The target is a bacterial four-helix bundle protein, or possibly one domain of it. The site considered here is a surface made of helical segments and loop residues, and the binder is an antibody Fv with a heavy chain (HC) and a light chain (LC).

Target sequence: MGIECFEQLDVWQESHQLVLLVYRDTGALPMDEKLGLVSQMRRSAVSVPANIAEGFKRRGTADKIRFYNIAQASLEELRYYFILCRDLEYGIAYDSSVEKAERVGKMLNALIKSIERSL

Starting Fv: VH: QVQLVESGGGVVRPGRSLRLSCAASGFTFSDYLMNWVRQAPGKGLEWVAYISDGGDKIYYRDSVKGRFTISRDDSKNTLYLQMNSLRTEDTAVYYCARQDLVPFESSFFPGIIEVWGLGTTVTVSS VL: DIVMTQSPLSLSVTPGEPASISCRSSQSLVDDDGNNFLDWYLQKPGHSPQLLIYLASNRVSGVPDRFSGSGSGTEYTLKISRVEAEDVGVYYCMQNEQNPKTFGQGTKLEIK

A model of the two together, with the target as the first chain:
């Protein structure tokens, strides 16, 4: 009995929760960041579950890995923004944000590893 | 309708060559890993080789390595097995088989071999 | 190569009675995440093999629930709770933990 839709993937669910966290935290950033860091953080955060969903539907092994790798890259970009927010003292929930990003990263690695093992 | 049809089998003497073909239809051939599996008369199943989607990963069982070449032509939806230096122990029905990735549990994509052709018979005898 | 050993090699069963087929591997088929890379196939007389069970215990869609798989590590079992005439054929286990993929010798199931 398998999984039929991307919503059933734990990595998608966790990355979706990470997106919600980012939207909450960026709502409190200074107004002059609205078109800067707020926009960039939300874009990179949304890209994670979006690419997981697309990779789920791609049938070829190389395509699946490509989209999951894009999700990994977006997640790493987002980690940088968390560091930047901390160092600029913007008041985000840094420890919990990093912890959730690390959990999503481990799940993405496991997903890619399982596909590579089938090769 | 998903279908795999093998051809190119025949009767040959040891040391000769044969080329098997597997025509695929009813699915996007270029998306799938493909396998050859054989079955000697009255014997069990024996995996022979596979080729990944895109053609960049290829594996052979040791007993055929260096003698057999698996290949694919995605423009023709066809899988091939070039069999050189044939031996009597290569006598078998050869099956073409499609490998699917199945999403399983929340973080796992196992490969399974679910779609099989009808087979083509190769007989190597003096 | 991982050697797969099935027992029994032949089995004669009265219709409606259970059947059990064992498969032993020369090495563990368990990956780091606890998945058991053992698949079961049925080859009916005159037909190509068909997949029944993957990852030791997961039935393929359309396979009757009288078929069940179990086991871990190096020991695996396929059970048929009530054998029917259509279950006649040769059953193979296959490991997919490492290349080359390897099959057991097969177990021939017959109706008495």
């Amino acid at each position: 009995m398998g999984i039929e839709c991307f919503e059933q993937l734990d990595v998608w669910q966790e990355s979706h929760q990470l997106v919600l966290l980012v939207y909450r935290d960026t709502g409190a950033l200074p107004m002059d960041e609205k078109l800067g860091l707020v926009s960039q953080m939300r874009r990179s955060a949304v890209s994670v579950p979006a690419n997981i969903a697309e990779g789920f539907k791609r049938r070829g092994t190389a395509d699946k890995i490509r989209f999951y790798n894009i999700a990994q890259a977006s997640l790493e970009e987002l980690r940088y923004y968390f560091i930047l927010c901390r160092d600029l003292e913007y008041g985000i929930a840094y420890d919990s944000s990093v912890e959730k990003a690390e959990r999503v990263g481990k799940m993405l690695n496991a997903l890619i590893k399982s596909i590579e093992r089938s090769l | 309708q998903v279908q795999l049809v093998e051809s190119g089998g025949g009767v040959v003497r040891p040391g000769r060559s044969l080329r098997l073909s597997c025509a695929a239809s009813g699915f996007t051939f270029s998306d799938y890993l493909m396998n050859w599996v054989r079955q000697a008369p009255g014997k069990g199943l024996e995996w022979v080789a596979y080729i990944s989607d895109g053609g960049d990963k290829i594996y052979y069982r040791d007993s055929v390595k260096g003698r057999f070449t698996i290949s694919r032509d995605d423009s023709k939806n066809t899988l091939y097995l070039q069999m050189n230096s044939l031996r009597t122990e290569d006598t078998a029905v050869y099956y073409c088989a499609r490998q699917d990735l199945v999403p399983f549990e929340s973080s796992f994509f196992p490969g399974i071999i679910e779609v099989w052709g009808l087979g083509t018979t190769v007989t190597v005898s003096s | 190569d991982i050697v797969m050993t099935q027992s029994p090699l032949s089995l004669s069963v009265t219709p409606g009675e259970p059947a059990s087929i064992s498969c032993r591997s020369s090495q563990s088929l368990v990956d780091d995440d606890g998945n058991n890379f053992l698949d079961w196939y049925l080859q009916k007389p005159g037909h190509s093999p068909q997949l029944l069970i993957y990852l030791a215990s997961n039935r393929v869609s359309g396979v009757p629930d009288r078929f069940s798989g179990s086991g871990s590590g190096t020991e695996y079992t396929l059970k048929i709770s009530r054998v029917e005439a259509e279950d006649v054929g040769v059953y193979y286990c296959m490991q997919n933990e490492q290349n080359p993929k390897t099959f057991g010798q097969g177990t021939k199931l017959e109706i008495k």

All structures and binding outcomes here come from computational predictions of the complex, not from measurement. Residues are numbered sequentially along each chain, without an antibody scheme. Binder residues carry HC or LC, and unmarked residues belong to the target. Each mutant is made from, and compared with, the best design so far, called the incumbent. The first incumbent is the starting Fv, which cannot be placed reliably on the target.

## Mutant 1: HC Phe109

Swapping HC phenylalanine 109 to asparagine, in CDR-H3, lowers predicted affinity. A large aromatic group gives way to a small amide, but neither design docks reliably, so contacts cannot explain the result.

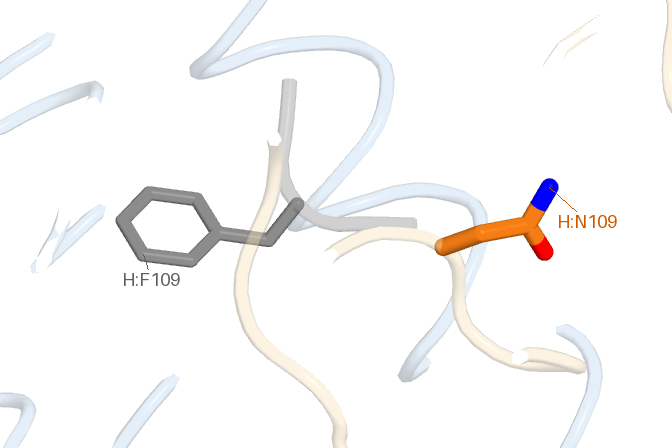
HC phenylalanine 109 to asparagine, with the old side chain in gray overlaid on the new in orange; target residues, blue in close-ups, are too distant to appear. These views use one predicted model apiece and draw its polar contacts as dashes; the text follows the consensus of the predictions, so the two can differ.

## Mutant 2: HC Asp53

With HC aspartate 53 to lysine, in CDR-H2, computed binding goes down. The swap reverses a charge, but the binding mode remains too uncertain to tie the loss to any target residue.

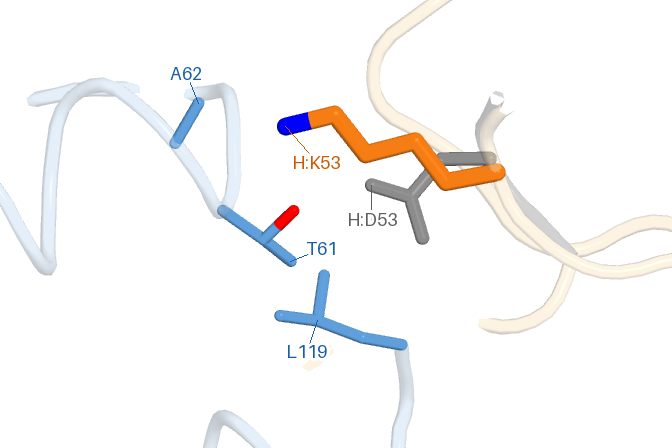
HC aspartate 53 to lysine, overlaid in the mutant's pose, with target Thr61, Ala62 and Leu119.

## Mutant 3: HC Ser107 and HC Phe108

Pairing HC serine 107 to isoleucine with HC phenylalanine 108 to arginine is predicted to be damaging. There is still no trustworthy interface to inspect, and the effects of these CDR-H3 swaps cannot be separated.

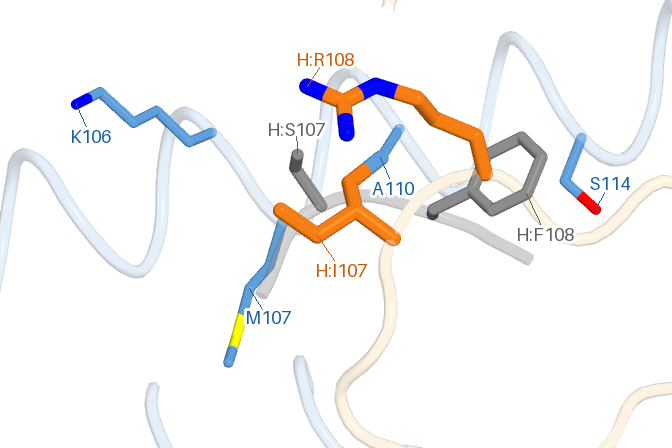
HC serine 107 to isoleucine and HC phenylalanine 108 to arginine, overlaid in the mutant's pose, with target Lys106, Met107, Ala110 and Ser114.

## Mutant 4: HC Phe109

Predicted affinity is lower with HC phenylalanine 109 to aspartate. As with asparagine, losing hydrophobic bulk may be the cost, though no dependable contacts are available to support that.

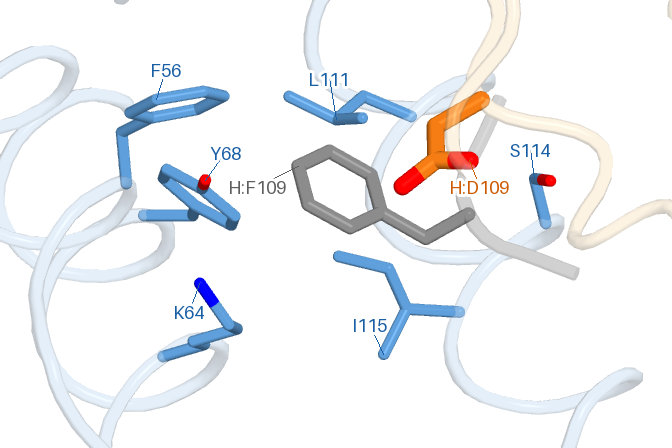
HC phenylalanine 109 to aspartate, with target Phe56, Lys64, Tyr68, Leu111, Ser114 and Ile115.

## Mutant 5: HC Glu105

With HC glutamate 105 to aspartate, in CDR-H3, computed binding goes up sharply, and this mutant becomes the incumbent. The Fv now has a defined position on the target, yet HC Asp105 only grazes Ile3, which does not explain so large a gain. The swap keeps the charge and removes a methylene, so it may act through the shape of the loop.

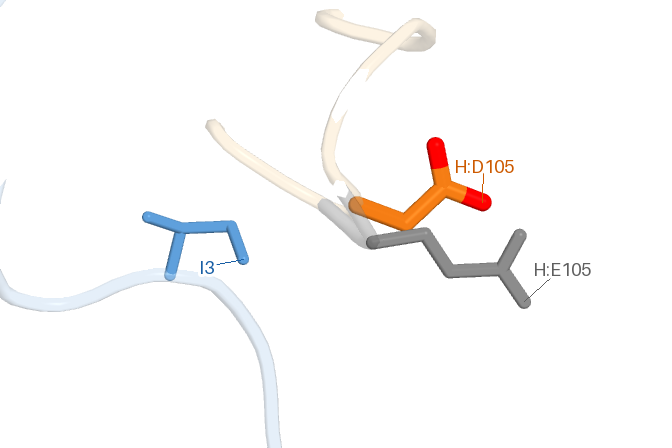
HC glutamate 105 to aspartate, with target Ile3.

## Mutant 6: HC Tyr32 and HC Leu101

Combining HC tyrosine 32 to leucine, in CDR-H1, with HC leucine 101 to serine, in CDR-H3, makes predicted affinity much lower. In the incumbent, HC Tyr32 just brushes Arg59, while HC Leu101 rests against Thr61, Lys64 and Ile115. The mutant no longer docks reliably. Losing the nonpolar surface of HC Leu101 is a plausible cause, but neither swap is tested alone.

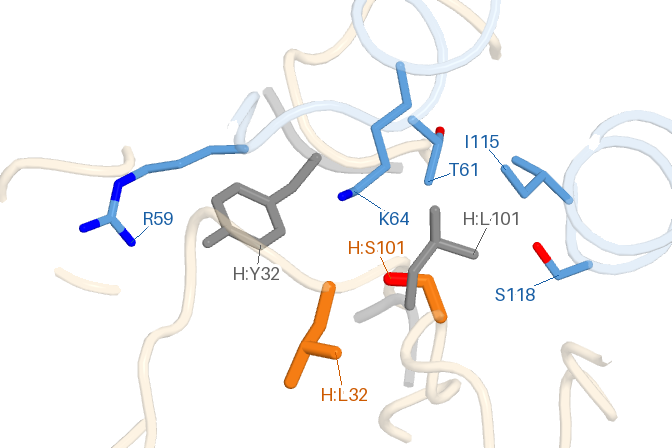
HC tyrosine 32 to leucine and HC leucine 101 to serine, with target Arg59, Thr61, Lys64, Ile115 and Ser118.

## Mutant 7: HC Ser106 and HC Phe109

HC serine 106 to phenylalanine together with HC phenylalanine 109 to methionine is predicted to be severely damaging. Beforehand, HC Ser106 lies against Asp10 and hydrogen-bonds to its backbone. HC Phe109 nestles among Leu9, Phe56, Lys64, Leu111 and Ile115, and its backbone hydrogen-bonds to Ser114 and Ser118. Afterwards the placement is uncertain. Either crowding near Asp10 or removal of the HC Phe109 ring could be responsible.

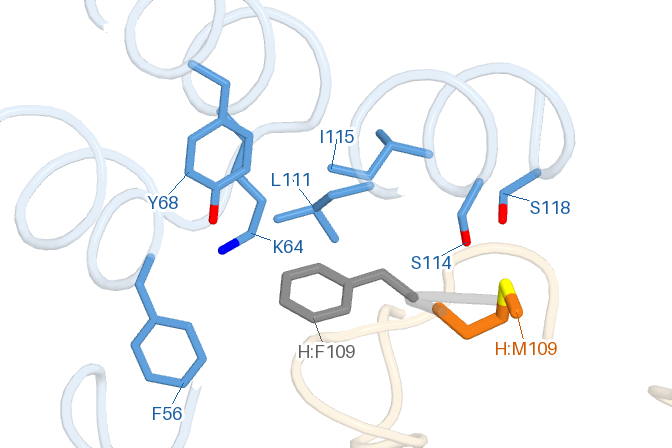
HC phenylalanine 109 to methionine, overlaid in the incumbent's pose, with target residues including Phe56, Lys64, Leu111 and Ile115.

## Mutant 8: HC Phe109

Computed binding goes down steeply with HC phenylalanine 109 to leucine. This swap alone is enough to leave the Fv without a defined position. Leucine is also hydrophobic, so the pocket around Phe56, Leu111 and Ile115 appears to need the size or flat shape of the ring as well.

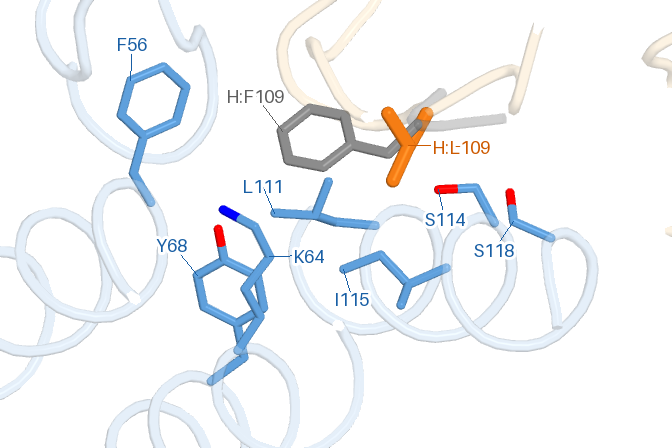
HC phenylalanine 109 to leucine, with target residues including Phe56, Tyr68, Leu111 and Ile115.

## Mutant 9: HC Tyr50

HC tyrosine 50 to arginine, in CDR-H2, is predicted to be advantageous and joins HC Asp105 in the incumbent. The tyrosine leans on Leu119 and hydrogen-bonds to its backbone. Arginine does both and also bonds to the Ser118 backbone, although the HC Phe109 backbone loses its bond to Ser118. A long, positively charged hydrogen-bond donor probably suits the backbone oxygens at the C-terminal end of the target.

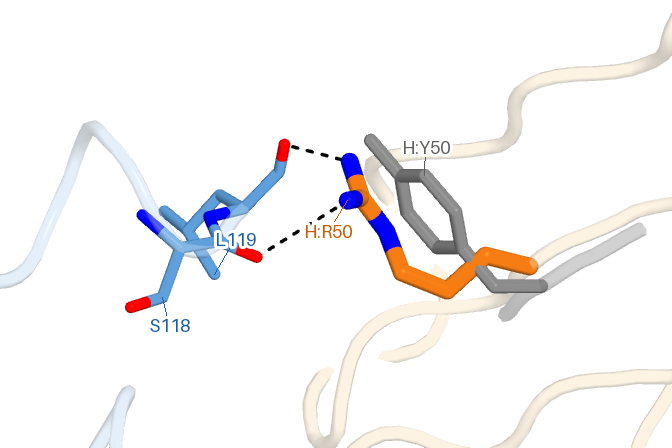
HC tyrosine 50 to arginine, with target Ser118 and Leu119.

## Mutant 10: HC Gln99 and LC Asn99

With HC glutamine 99 to glutamate, in CDR-H3, and LC asparagine 99 to tyrosine, in CDR-L3, predicted affinity is far lower. HC Gln99 hydrogen-bonds to the Ser118 backbone, whereas glutamate, which lacks the amide donor, only skims that residue. LC Tyr99 gains a faint contact with Leu119 where asparagine has no lasting one. The salt bridge from LC Glu97 to Arg117 also disappears, as does the contact of HC Leu101 with Ile115. A negative charge may sit poorly beside backbone oxygens, but either swap could contribute.

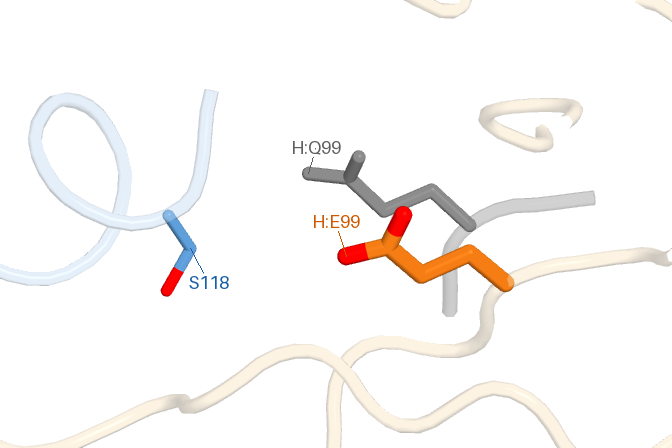
HC glutamine 99 to glutamate, with target Ser118.

## Mutant 11: HC Ser107

On its own, HC serine 107 to isoleucine sends computed binding down. Serine makes only glancing contact with Ala110, Leu111 and Ser114. Isoleucine settles against target Met107 and Ala110, and HC Asp53 gains a hydrogen bond to Thr61. These added contacts do not explain the decline; the loop may simply prefer a small polar residue here.

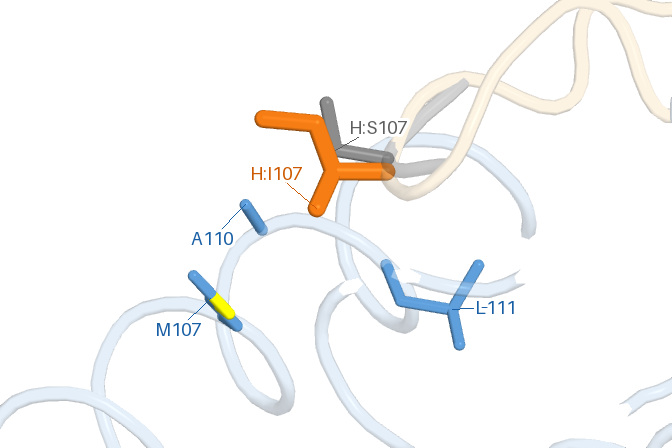
HC serine 107 to isoleucine, with target Met107, Ala110 and Leu111.

## Mutant 12: HC Phe109

HC phenylalanine 109 to tyrosine is predicted to be strongly damaging. Tyrosine hydrogen-bonds to Lys64 and Tyr68 and stays against Leu111 and Ile115, but it loses Leu9 and Phe56. HC Leu101 also parts from Lys64 and Ile115. Accommodating the hydroxyl seems to cost more in nonpolar packing than the new bonds repay.

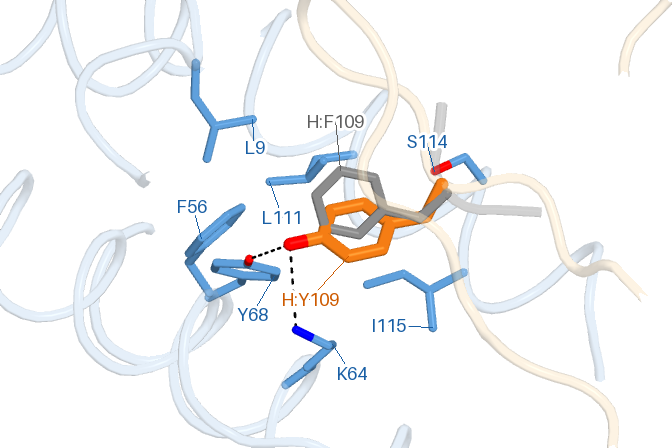
HC phenylalanine 109 to tyrosine, with target residues including Leu9, Phe56, Lys64 and Tyr68.

## Mutant 13: HC Asp31 and HC Leu33

Swapping HC aspartate 31 to tyrosine and HC leucine 33 to methionine, both in CDR-H1, leaves predicted affinity much lower. HC Asp31 lies against Arg59 and Gly60, while tyrosine keeps only Arg59. HC Met33 retains the leucine's contact with Leu119 and adds Ser118. Elsewhere, HC Ser106 loses its hydrogen bond to the Gln8 backbone. Removing a negative charge beside Arg59 may matter, though the pair does not isolate it.

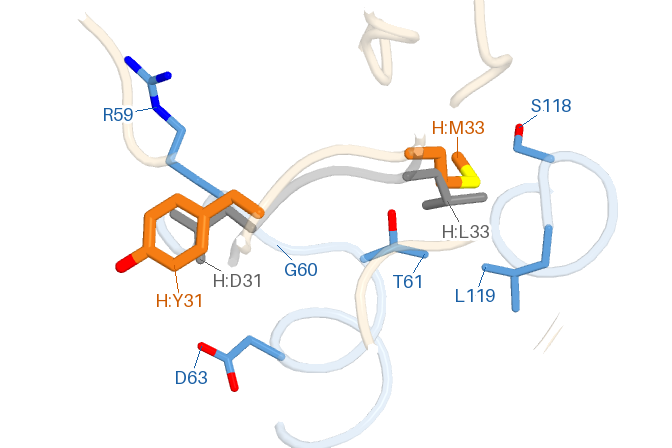
HC aspartate 31 to tyrosine and HC leucine 33 to methionine, with target residues including Arg59, Gly60, Ser118 and Leu119.

## Mutant 14: HC Leu33 and HC Phe108

With HC leucine 33 to asparagine and HC phenylalanine 108 to arginine, computed binding goes down heavily. HC Asn33 still meets Leu119 and adds a hydrogen bond to Thr61. HC Arg108 only brushes Leu111 and Ser114, whereas the ring rests on Ser114. HC Asp31 shifts from Arg59 and Gly60 to Thr61, Ala62 and Asp63, and HC Arg50 loses its bond to the Leu119 backbone. Together, these polar replacements appear to displace the Fv.

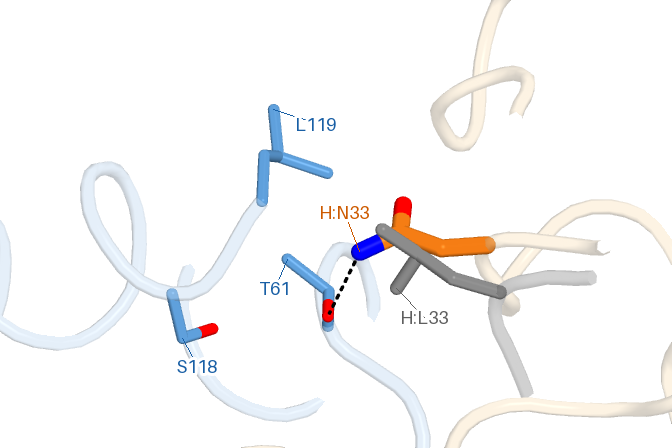
HC leucine 33 to asparagine, with target Thr61, Ser118 and Leu119.

## Mutant 15: HC Pro103

For HC proline 103 to leucine, in CDR-H3, predicted affinity is far lower. Proline's main-chain hydrogen bond with Ile3 gives way to leucine contacts with Leu9 and Phe56. Meanwhile HC Phe109 loses Leu9, and HC Ser106 leaves Asp10. Proline's rigidity probably holds the loop in shape, and leucine may compete with HC Phe109 for the same surface.

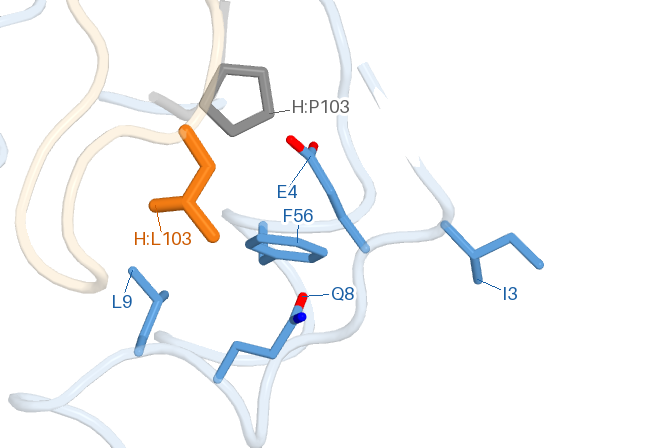
HC proline 103 to leucine, with target Ile3, Glu4, Gln8, Leu9 and Phe56.

## Mutant 16: HC Pro110 and LC Phe37

HC proline 110 to threonine, in CDR-H3, with LC phenylalanine 37 to valine, in CDR-L1, is predicted to be advantageous, and both swaps enter the incumbent. HC Pro110 grazes Ser118 and LC Phe37 rests on Arg117, while neither replacement makes lasting contact with the target. HC Ser106 trades its earlier bonds to the Gln8 and Asp10 backbones for a main-chain pairing with Asp10 and a bond to its side chain. HC Pro103 exchanges its hydrogen bond with Ile3 for packing. The gain looks indirect, perhaps a resettling of CDR-H3, and cannot be assigned to either swap.

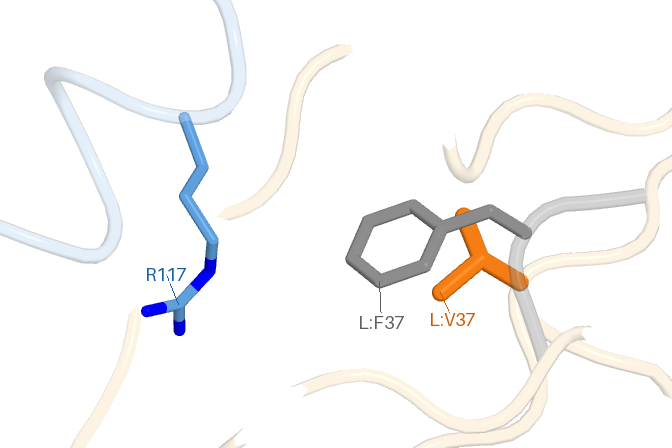
LC phenylalanine 37 to valine, with target Arg117.

## The resulting design

Mutant 16 is the best design overall, with a confidently modelled interface and far higher predicted affinity than the start. It carries HC tyrosine 50 to arginine, HC glutamate 105 to aspartate, HC proline 110 to threonine and LC phenylalanine 37 to valine.

Final Fv: VH: QVQLVESGGGVVRPGRSLRLSCAASGFTFSDYLMNWVRQAPGKGLEWVARISDGGDKIYYRDSVKGRFTISRDDSKNTLYLQMNSLRTEDTAVYYCARQDLVPFDSSFFTGIIEVWGLGTTVTVSS VL: DIVMTQSPLSLSVTPGEPASISCRSSQSLVDDDGNNVLDWYLQKPGHSPQLLIYLASNRVSGVPDRFSGSGSGTEYTLKISRVEAEDVGVYYCMQNEQNPKTFGQGTKLEIK

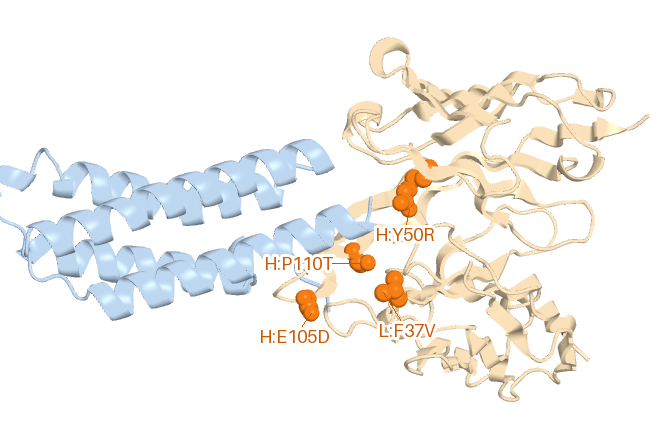
The whole final complex, with the target in pale blue, the binder in pale orange and side chains that differ from the start as orange spheres.

## What the target wants

The predictions favor an interface led by CDR-H3, with HC Phe109 set against Phe56, Lys64, Leu111 and Ile115 and nonpolar HC Leu101 alongside. The loop fares best with rigid HC Pro103, short acidic HC Asp105, and small polar HC Ser106 and HC Ser107, which both hydrogen-bond to Asp10 in the final model. HC Thr110 and LC Val37 are supported only as a pair.

At the target's C-terminal end, the predictions favor hydrogen-bond donors: HC Arg50 for the Leu119 backbone and HC Gln99 for that of Ser118. Hydrophobic HC Leu33 and HC Phe108 cover Leu119 and Ser114, respectively. Acidic residues complete the interface, with HC Asp31 beside Arg59, HC Asp53 bonded to the Thr61 backbone and the untested LC Asp33 forming a salt bridge with Arg117. Several of these positions are varied only in pairs, so their individual needs are less certain.

The predictions argue against replacing HC Phe109, even with leucine or tyrosine, against larger hydrophobic residues in place of HC Pro103 or HC Ser107, and, more tentatively, against negative charge beside Ser118. They also caution against accepting a new contact at the expense of the existing CDR-H3 packing.